Side-chain replacements in a nanobody against a Halochromatium glycolicum DUF3368 domain-containing protein

Target: MRRDAIVANTGPLIALDGIGQLGLLVRLFDRVLVPKTVAEELTAKQDSQATRLPNELVTVGPTTALDPLLTEMLDPGEAGVIHTALAERLLQVLIDERKGRKLARLYGLQVFGTARLLVEAKRGGLLASVTQSMEAMRSNGYWIDDKILDWAATVAGERT

Starting nanobody (VHH): QVQLQESGGGLVQPGGSLRLSCAASGSSVSISVVGWYRQAPGKQREPVAISFPGGDTIYAEPVKGRFTISRDNAQNKVYLQMNSLKPEDTAVYYCWLLDLRRRELSWGQGTQVTVSS

Predicted complex (target, then binder):
């Protein structure tokens, strides 16, 4: 049984939606929170393609302004993810961008990337192939480093 | 309840130095993200120096090389050594603490630093 909550950033949500796999989040985590800043970024990108959040993803807005350190260092979405995790007393965040991941770790948060999410989904029997999913994300224009793909293929047992 | 008390502010000439101190109670500095923010008249509060429990630090660009944040875990205090002070450093300086175990964020009341000839 999944018992943890996670706070999700814009990039991974777009990547998962683009392959029809947003549902993996609610199957892996008891609660999936989407900061209002992330929801706003998703809405702003809808001119050509709408990301529809499942009802199970909970949009959470800050009741106060974001921490100035976070807004000085990070894009609004990432700042919102870290702020929300801290304010809601949650441990886990879903962030793919390097600077956001590093800062989240400094705050003591556990950081998932999209690749690790897919590996966990396959381990749980929720996904047949990690590498096929990541290749589909690349085909949709989502940037994935070759080293990340190689790592995921190896740990998912999809090498060779 | 976490309480933060700043001290060490005051009036200093350009080029001078000050050392700000922040005494924490109700939480342990050793398990906390700690730091200093400042707010000049008519401006938004901005980060100055942040210290993470693992030893990493982040400094705002205008203060790099001039300011140093440090901790005294035994006395449960945080310091900001400010050297080569400039009139642009004039602000109210706030101590800030995030207890990583309790996820509790606290601000001090602030101490005035004025750099003037």
């Amino acid at each position: 049984m999944r018992r943890d909550a996670i706070v999700a950033n814009t990039g991974p949500l777009i990547a998962l939606d683009g392959i029809g796999q947003l549902g993996l989040l609610v199957r892996l985590f008891d609660r999936v929170l989407v900061p209002k800043t992330v929801a706003e970024e998703l809405t702003a990108k809808q001119d050509s393609q709408a990301t529809r959040l499942p009802n199970e993803l909970v949009t959470v807005g800050p009741t106060t302004a974001l921490d100035p350190l976070l807004t000085e260092m990070l894009d609004p979405g990432e700042a919102g993810v870290i702020h929300t995790a801290l304010a809601e007393r949650l441990l886990q965040v879903l962030i793919d961008e390097r600077k956001g991941r590093k800062l989240a770790r400094l705050y003591g948060l556990q950081v998932f990337g999209t690749a690790r999410l897919l590996v966990e989904a396959k381990r749980g029997g929720l996904l047949a192939s990690v590498t096929q999913s990541m290749e589909a994300m690349r085909s949709n224009g989502y940037w994935i480093d070759d080293k990340i793909l190689d790592w995921a293929a190896t740990v998912a047992g999809e090498r060779t | 309840q976490v309480q933060l008390q700043e001290s060490g502010g005051g009036l200093v000439q350009p080029g001078g130095s000050l050392r700000l101190s922040c005494a924490a109670s109700g939480s342990s500095v050793s398990i906390s993200v700690v730091g200093w923010y400042r707010q000049a008249p008519g401006k938004q509060r901005e980060p100055v120096a942040i210290s993470f429990p693992g030893g990493d630090t982040i400094y705002a660009e205008p203060v790099k090389g001039r300011f140093t944040i440090s901790r005294d875990n035994a006395q449960n205090k945080v310091y900001l050594q400010m050297n080569s002070l400039k009139p642009e450093d004039t602000a109210v300086y706030y101590c800030w603490l995030l207890d990583l175990r309790r996820r509790e964020l606290s601000w001090g009341q602030g101490t005035q630093v004025t750099v003037s000839s």

The site on this DUF3368 protein comprised three largely helical patches: Asp67 to Met73, Ala85 to Leu91, and Leu103 to Leu109. It was mostly hydrophobic, with charges at Asp67, Glu72 and Arg89. Every structure and binding effect described here was computed, not measured. Numbering is sequential along each chain and follows no antibody scheme.

1. Phe52Val/Leu98Val shortened two binder side chains: Phe52 in CDR2, which lay against target Leu106 and Tyr107, and Leu98 in CDR3, which touched target Leu86 and Tyr107. The variant scored far below the start and could not be placed reliably on the target. Lost hydrophobic contact was a likely cause, though the two replacements could not be separated.

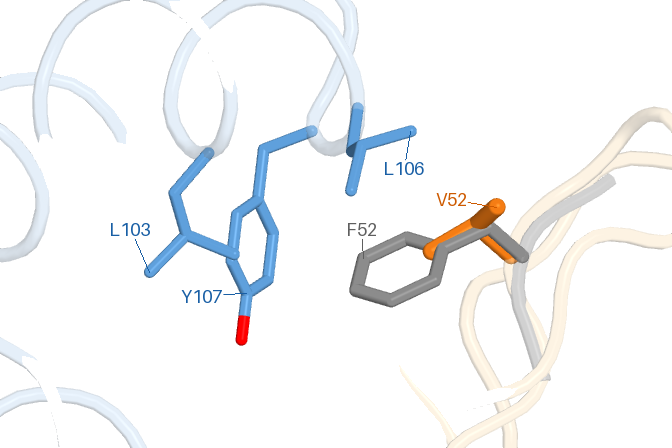
Phe52Val overlaid on the earlier pose near Leu103, Leu106 and Tyr107, with the old side chain gray, the new one orange and target residues blue. Dashes in these pictures mark polar contacts in a single prediction; only those that persist from model to model count as bonds in the text.

2. Leu98Phe put a ring in place of the leucine touching target Leu86 and Tyr107. The result was a predicted loss against the start. Phe98 kept Leu86 but gave up Tyr107, suggesting that a flat, rigid ring fitted here less well than a branched chain.

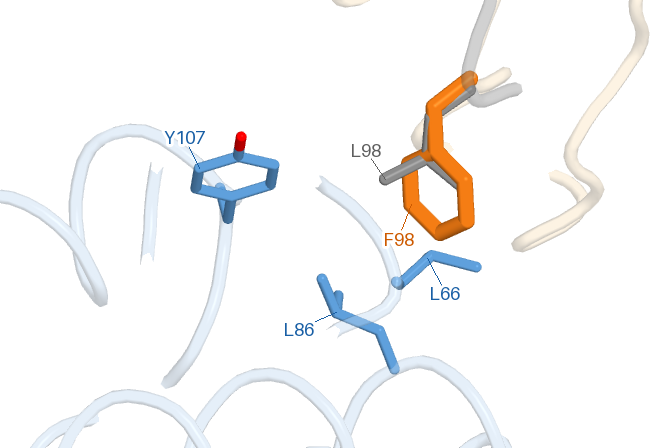
Leu98Phe with target Leu66, Leu86 and Tyr107.

3. Phe52Trp enlarged the ring resting on target Leu106 and Tyr107. This was a much poorer predicted binder than the start. No dependable binding geometry emerged, so it is only an inference that the indole was too bulky.

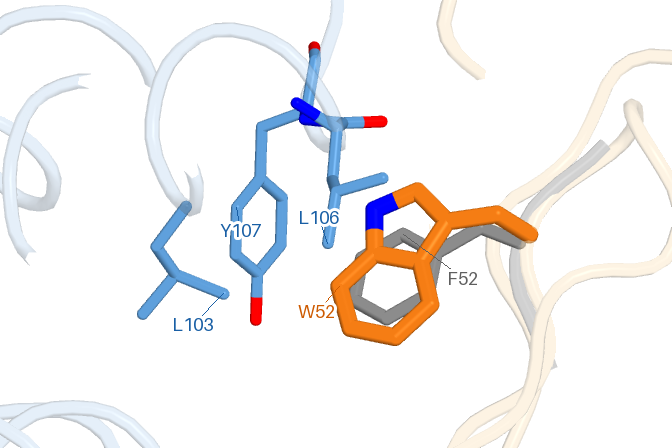
Phe52Trp overlaid on the earlier pose, with target Leu103, Leu106 and Tyr107.

4. Trp96Tyr changed a CDR3 residue that only grazed target Asp67 and Tyr107. The variant scored above the start and became the running best. Tyr96 sat against Asp67 and hydrogen-bonded to it, probably because its hydroxyl offered the carboxylate a better-placed donor than the indole had.

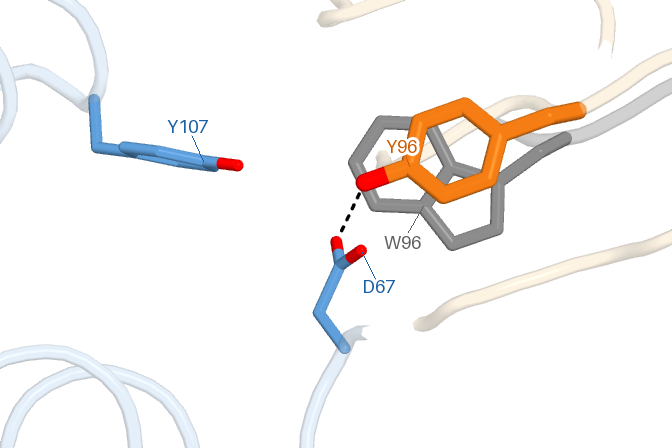
Trp96Tyr with target Asp67 and Tyr107.

5. Arg102Asp reversed the charge of a CDR3 residue whose backbone hydrogen-bonded to target Arg89. The predicted effect was positive, and Asp102 joined Tyr96 in the running best. The backbone bond remained, so the likely benefit was having an acid near Arg89 instead of another positive charge. Elsewhere, binder Pro47 gained contact with target Pro68, and binder Glu46 came near the like-charged target Glu72.

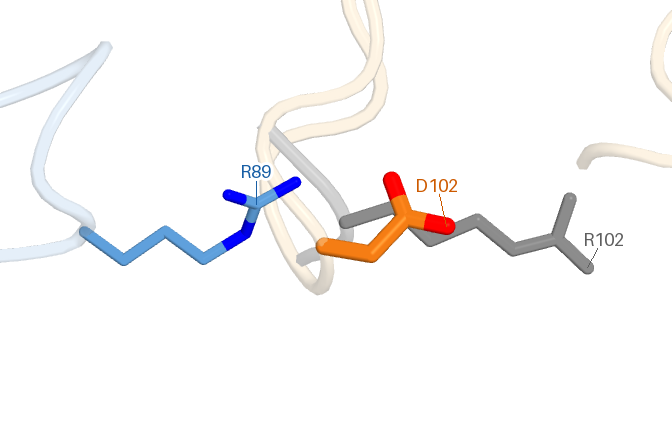
Arg102Asp with target Arg89.

6. Phe52Leu exchanged the ring on target Leu106 and Tyr107 for an aliphatic chain. A large predicted loss against the running best followed, and the complex could not be modelled with confidence. Hydrophobic character alone was apparently not enough here.

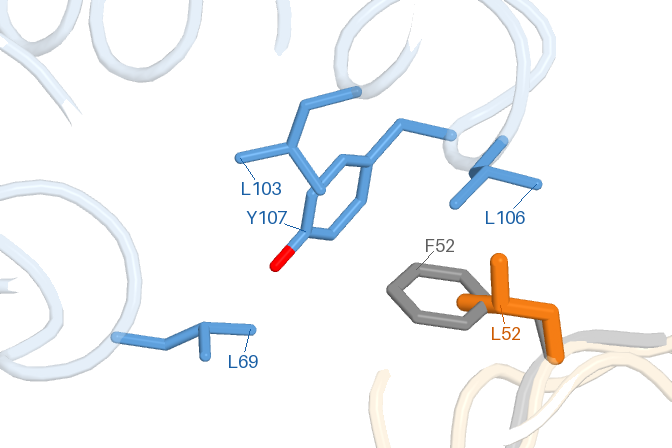
Phe52Leu overlaid on the earlier pose, with target Leu69, Leu103, Leu106 and Tyr107.

7. Val33Phe enlarged a CDR1 residue in contact with target Tyr107. It scored far below the running best. With no trustworthy placement, there were no contacts to explain this, although the ring may have lacked room among the neighbors it had in this sequence.

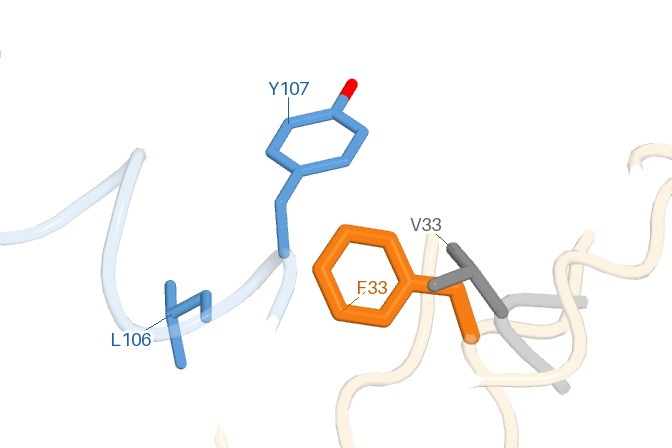
Val33Phe with target Leu106 and Tyr107.

8. Phe52Asn put a small amide where the ring met target Leu106 and Tyr107. The predicted effect was strongly negative, and the binding mode was uncertain. Asparagine presumably covered little of this nonpolar patch and was costly to remove from water.

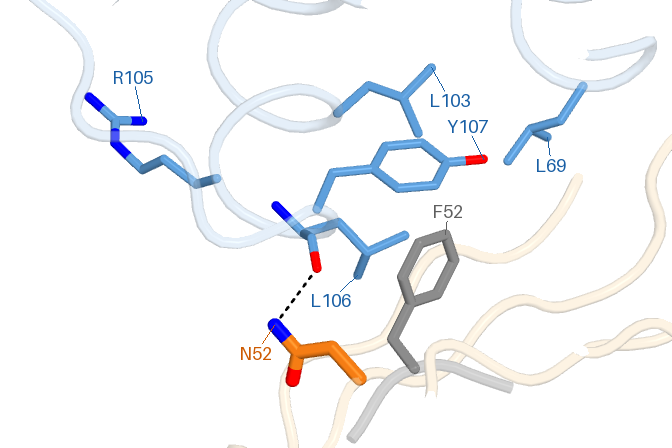
Phe52Asn with target Leu69, Leu103, Arg105, Leu106 and Tyr107.

9. Ile58Trp added bulk at a CDR2 position touching target Met73. The variant scored about level with the running best and was not kept. Trp58 reached target Leu69 and Glu72 as well as Met73, and binder Phe52 picked up target Leu103, while binder Pro47 lost Glu72. There seemed to be room here, but little reward for filling it.

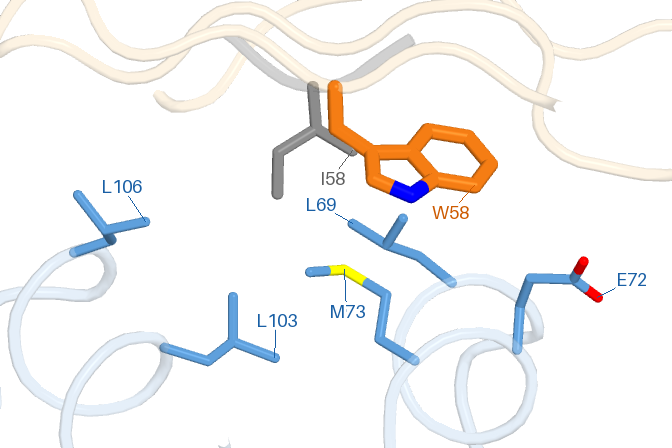
Ile58Trp with target Leu69, Glu72, Met73, Leu103 and Leu106.

10. Ile50Asp placed an acid at the CDR2 position resting on target Leu69. It was a poorer predicted binder than the running best. Asp50 still touched Leu69 but lay close to target Asp67, which lost its hydrogen bond from binder Tyr37. Repulsion between the carboxylates was a plausible cause.

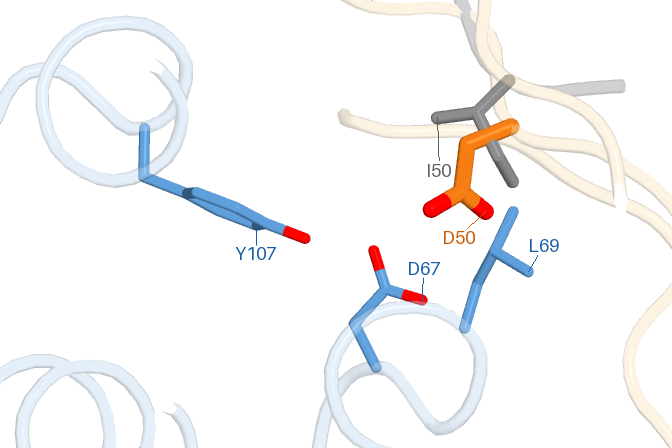
Ile50Asp with target Asp67, Leu69 and Tyr107.

11. Leu100Ile moved the branch point of a CDR3 side chain that leaned on target Tyr107. The predicted loss was large. Ile100 only skimmed target Leu106 and Tyr107, suggesting that branching nearer the backbone kept it from settling against the ring.

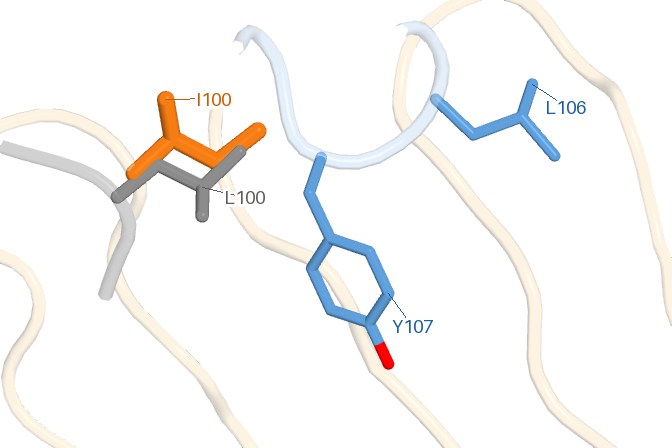
Leu100Ile with target Leu106 and Tyr107.

12. Asp56Gln/Leu98Phe changed a CDR2 contact with target Leu106 and the CDR3 leucine that by then rested on target Tyr107. The pair scored below the running best. Gln56 kept Leu106, Phe98 touched target Leu86 and Tyr107, and binder Tyr37 gained a hydrogen bond to the target Leu69 backbone, while binder Pro47 lost target Pro68. These contacts did not clearly explain the result, which resembled that of Leu98Phe alone.

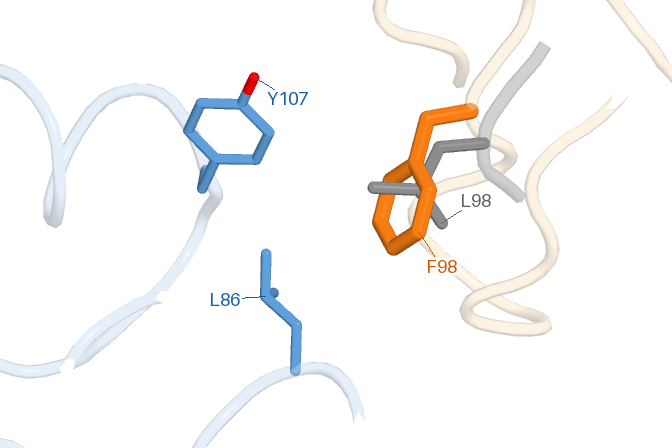
Leu98Phe with target Leu86 and Tyr107.

13. Phe52Ser replaced the ring on target Leu106 and Tyr107 with a short hydroxyl side chain. This made a far poorer predicted binder, with no convincing docked arrangement. Since larger, aliphatic and polar residues had also fared badly, the patch seemed to favor the particular size and shape of phenylalanine.

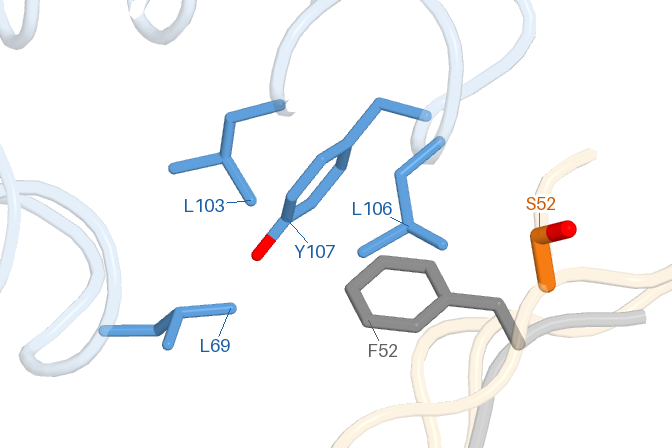
Phe52Ser with target Leu69, Leu103, Leu106 and Tyr107.

14. Ile58Ser made the residue against target Met73 small and polar. The predicted effect was sharply negative. Ser58 hardly reached Met73, and new hydrogen bonds from binder Tyr37 and Arg103 to the target backbone did not compensate. Taken with Ile58Trp, this suggested that Met73 needed a sizeable hydrophobic partner, with some freedom in shape.

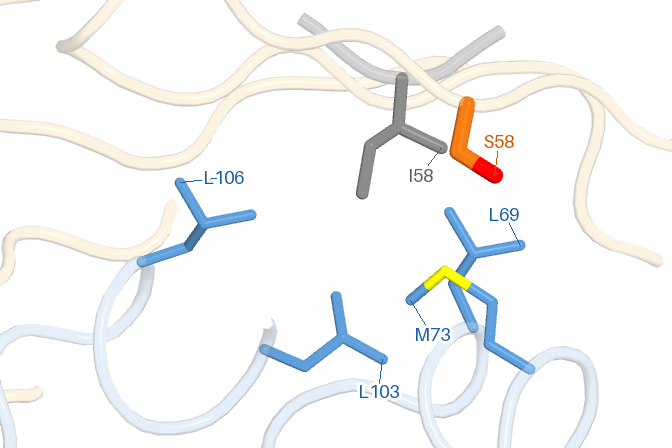
Ile58Ser with target Leu69, Met73, Leu103 and Leu106.

15. Ile50Val/Leu105Ser trimmed the side chain on target Leu69 and replaced a CDR3 leucine that had no persistent target contact. The pair brought a predicted gain, and both entered the running best. Val50 kept Leu69, and Ser105 likewise made no lasting contact. Binder Tyr37 gained packing against target Asp67, and binder Glu46 no longer sat near target Glu72. Relieved crowding or less exposed hydrophobic surface may have helped, but neither replacement was tested alone.

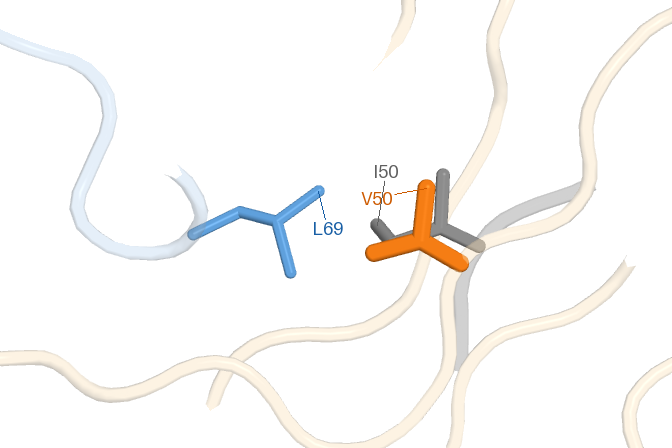
Ile50Val with target Leu69.

16. Val33Phe again enlarged the valine touching target Tyr107, now in a binder carrying Val50 and Ser105. The predicted effect was roughly neutral, so Val33 stayed. Phe33 touched target Leu69 and Tyr107, and binder Phe52 reached target Leu103, but binder Tyr96 lost its hydrogen bond to target Asp67. The smaller Val50 may have left room that was missing in variant 7, with the lost bond offsetting the added packing.

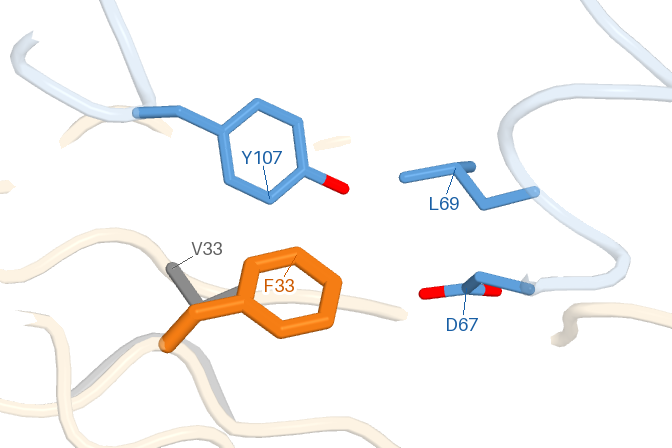
Val33Phe with target Asp67, Leu69 and Tyr107.

The best design overall carried Ile50Val/Trp96Tyr/Arg102Asp/Leu105Ser. It was a far better predicted binder than the start, with a confidently modelled interface.

Final sequence: QVQLQESGGGLVQPGGSLRLSCAASGSSVSISVVGWYRQAPGKQREPVAVSFPGGDTIYAEPVKGRFTISRDNAQNKVYLQMNSLKPEDTAVYYCYLLDLRDRESSWGQGTQVTVSS

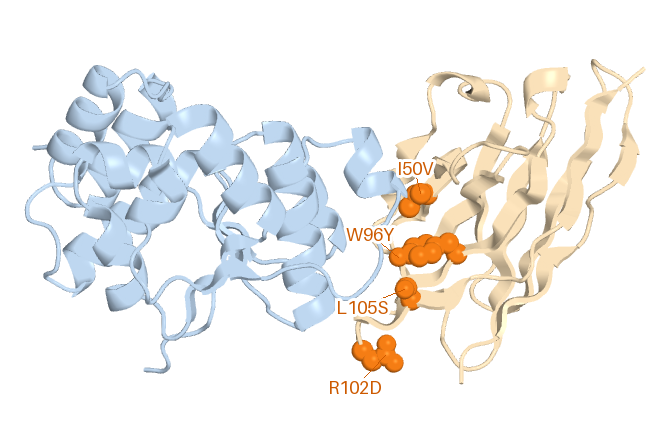
The whole final complex, with the target pale blue, the binder pale orange and side chains that differ from the start as orange spheres.

The predictions favored closely fitted hydrophobic side chains around target Leu106 and Tyr107: phenylalanine at binder position 52, leucines at 98 and 100, and valine as the safer choice at 33. Target Met73 was best served by a substantial hydrophobic residue at binder position 58, and target Leu69 by a compact one at 50, with framework Pro47 also covering that helix.

At the charged spots, the favored design offered hydrogen bonds from Tyr37 and Tyr96 to target Asp67, and an acid at position 102 near target Arg89. In the final model, binder Glu104 also formed a salt bridge with Arg89, and binder Arg103 hydrogen-bonded to the backbone of target Ala85 and Leu90, though neither position was varied.

The predictions argued against replacing Phe52, and against isoleucine at 100, serine at 58, phenylalanine at 98 and an acid at 50. Extra bulk brought no predicted gain even where it added contacts.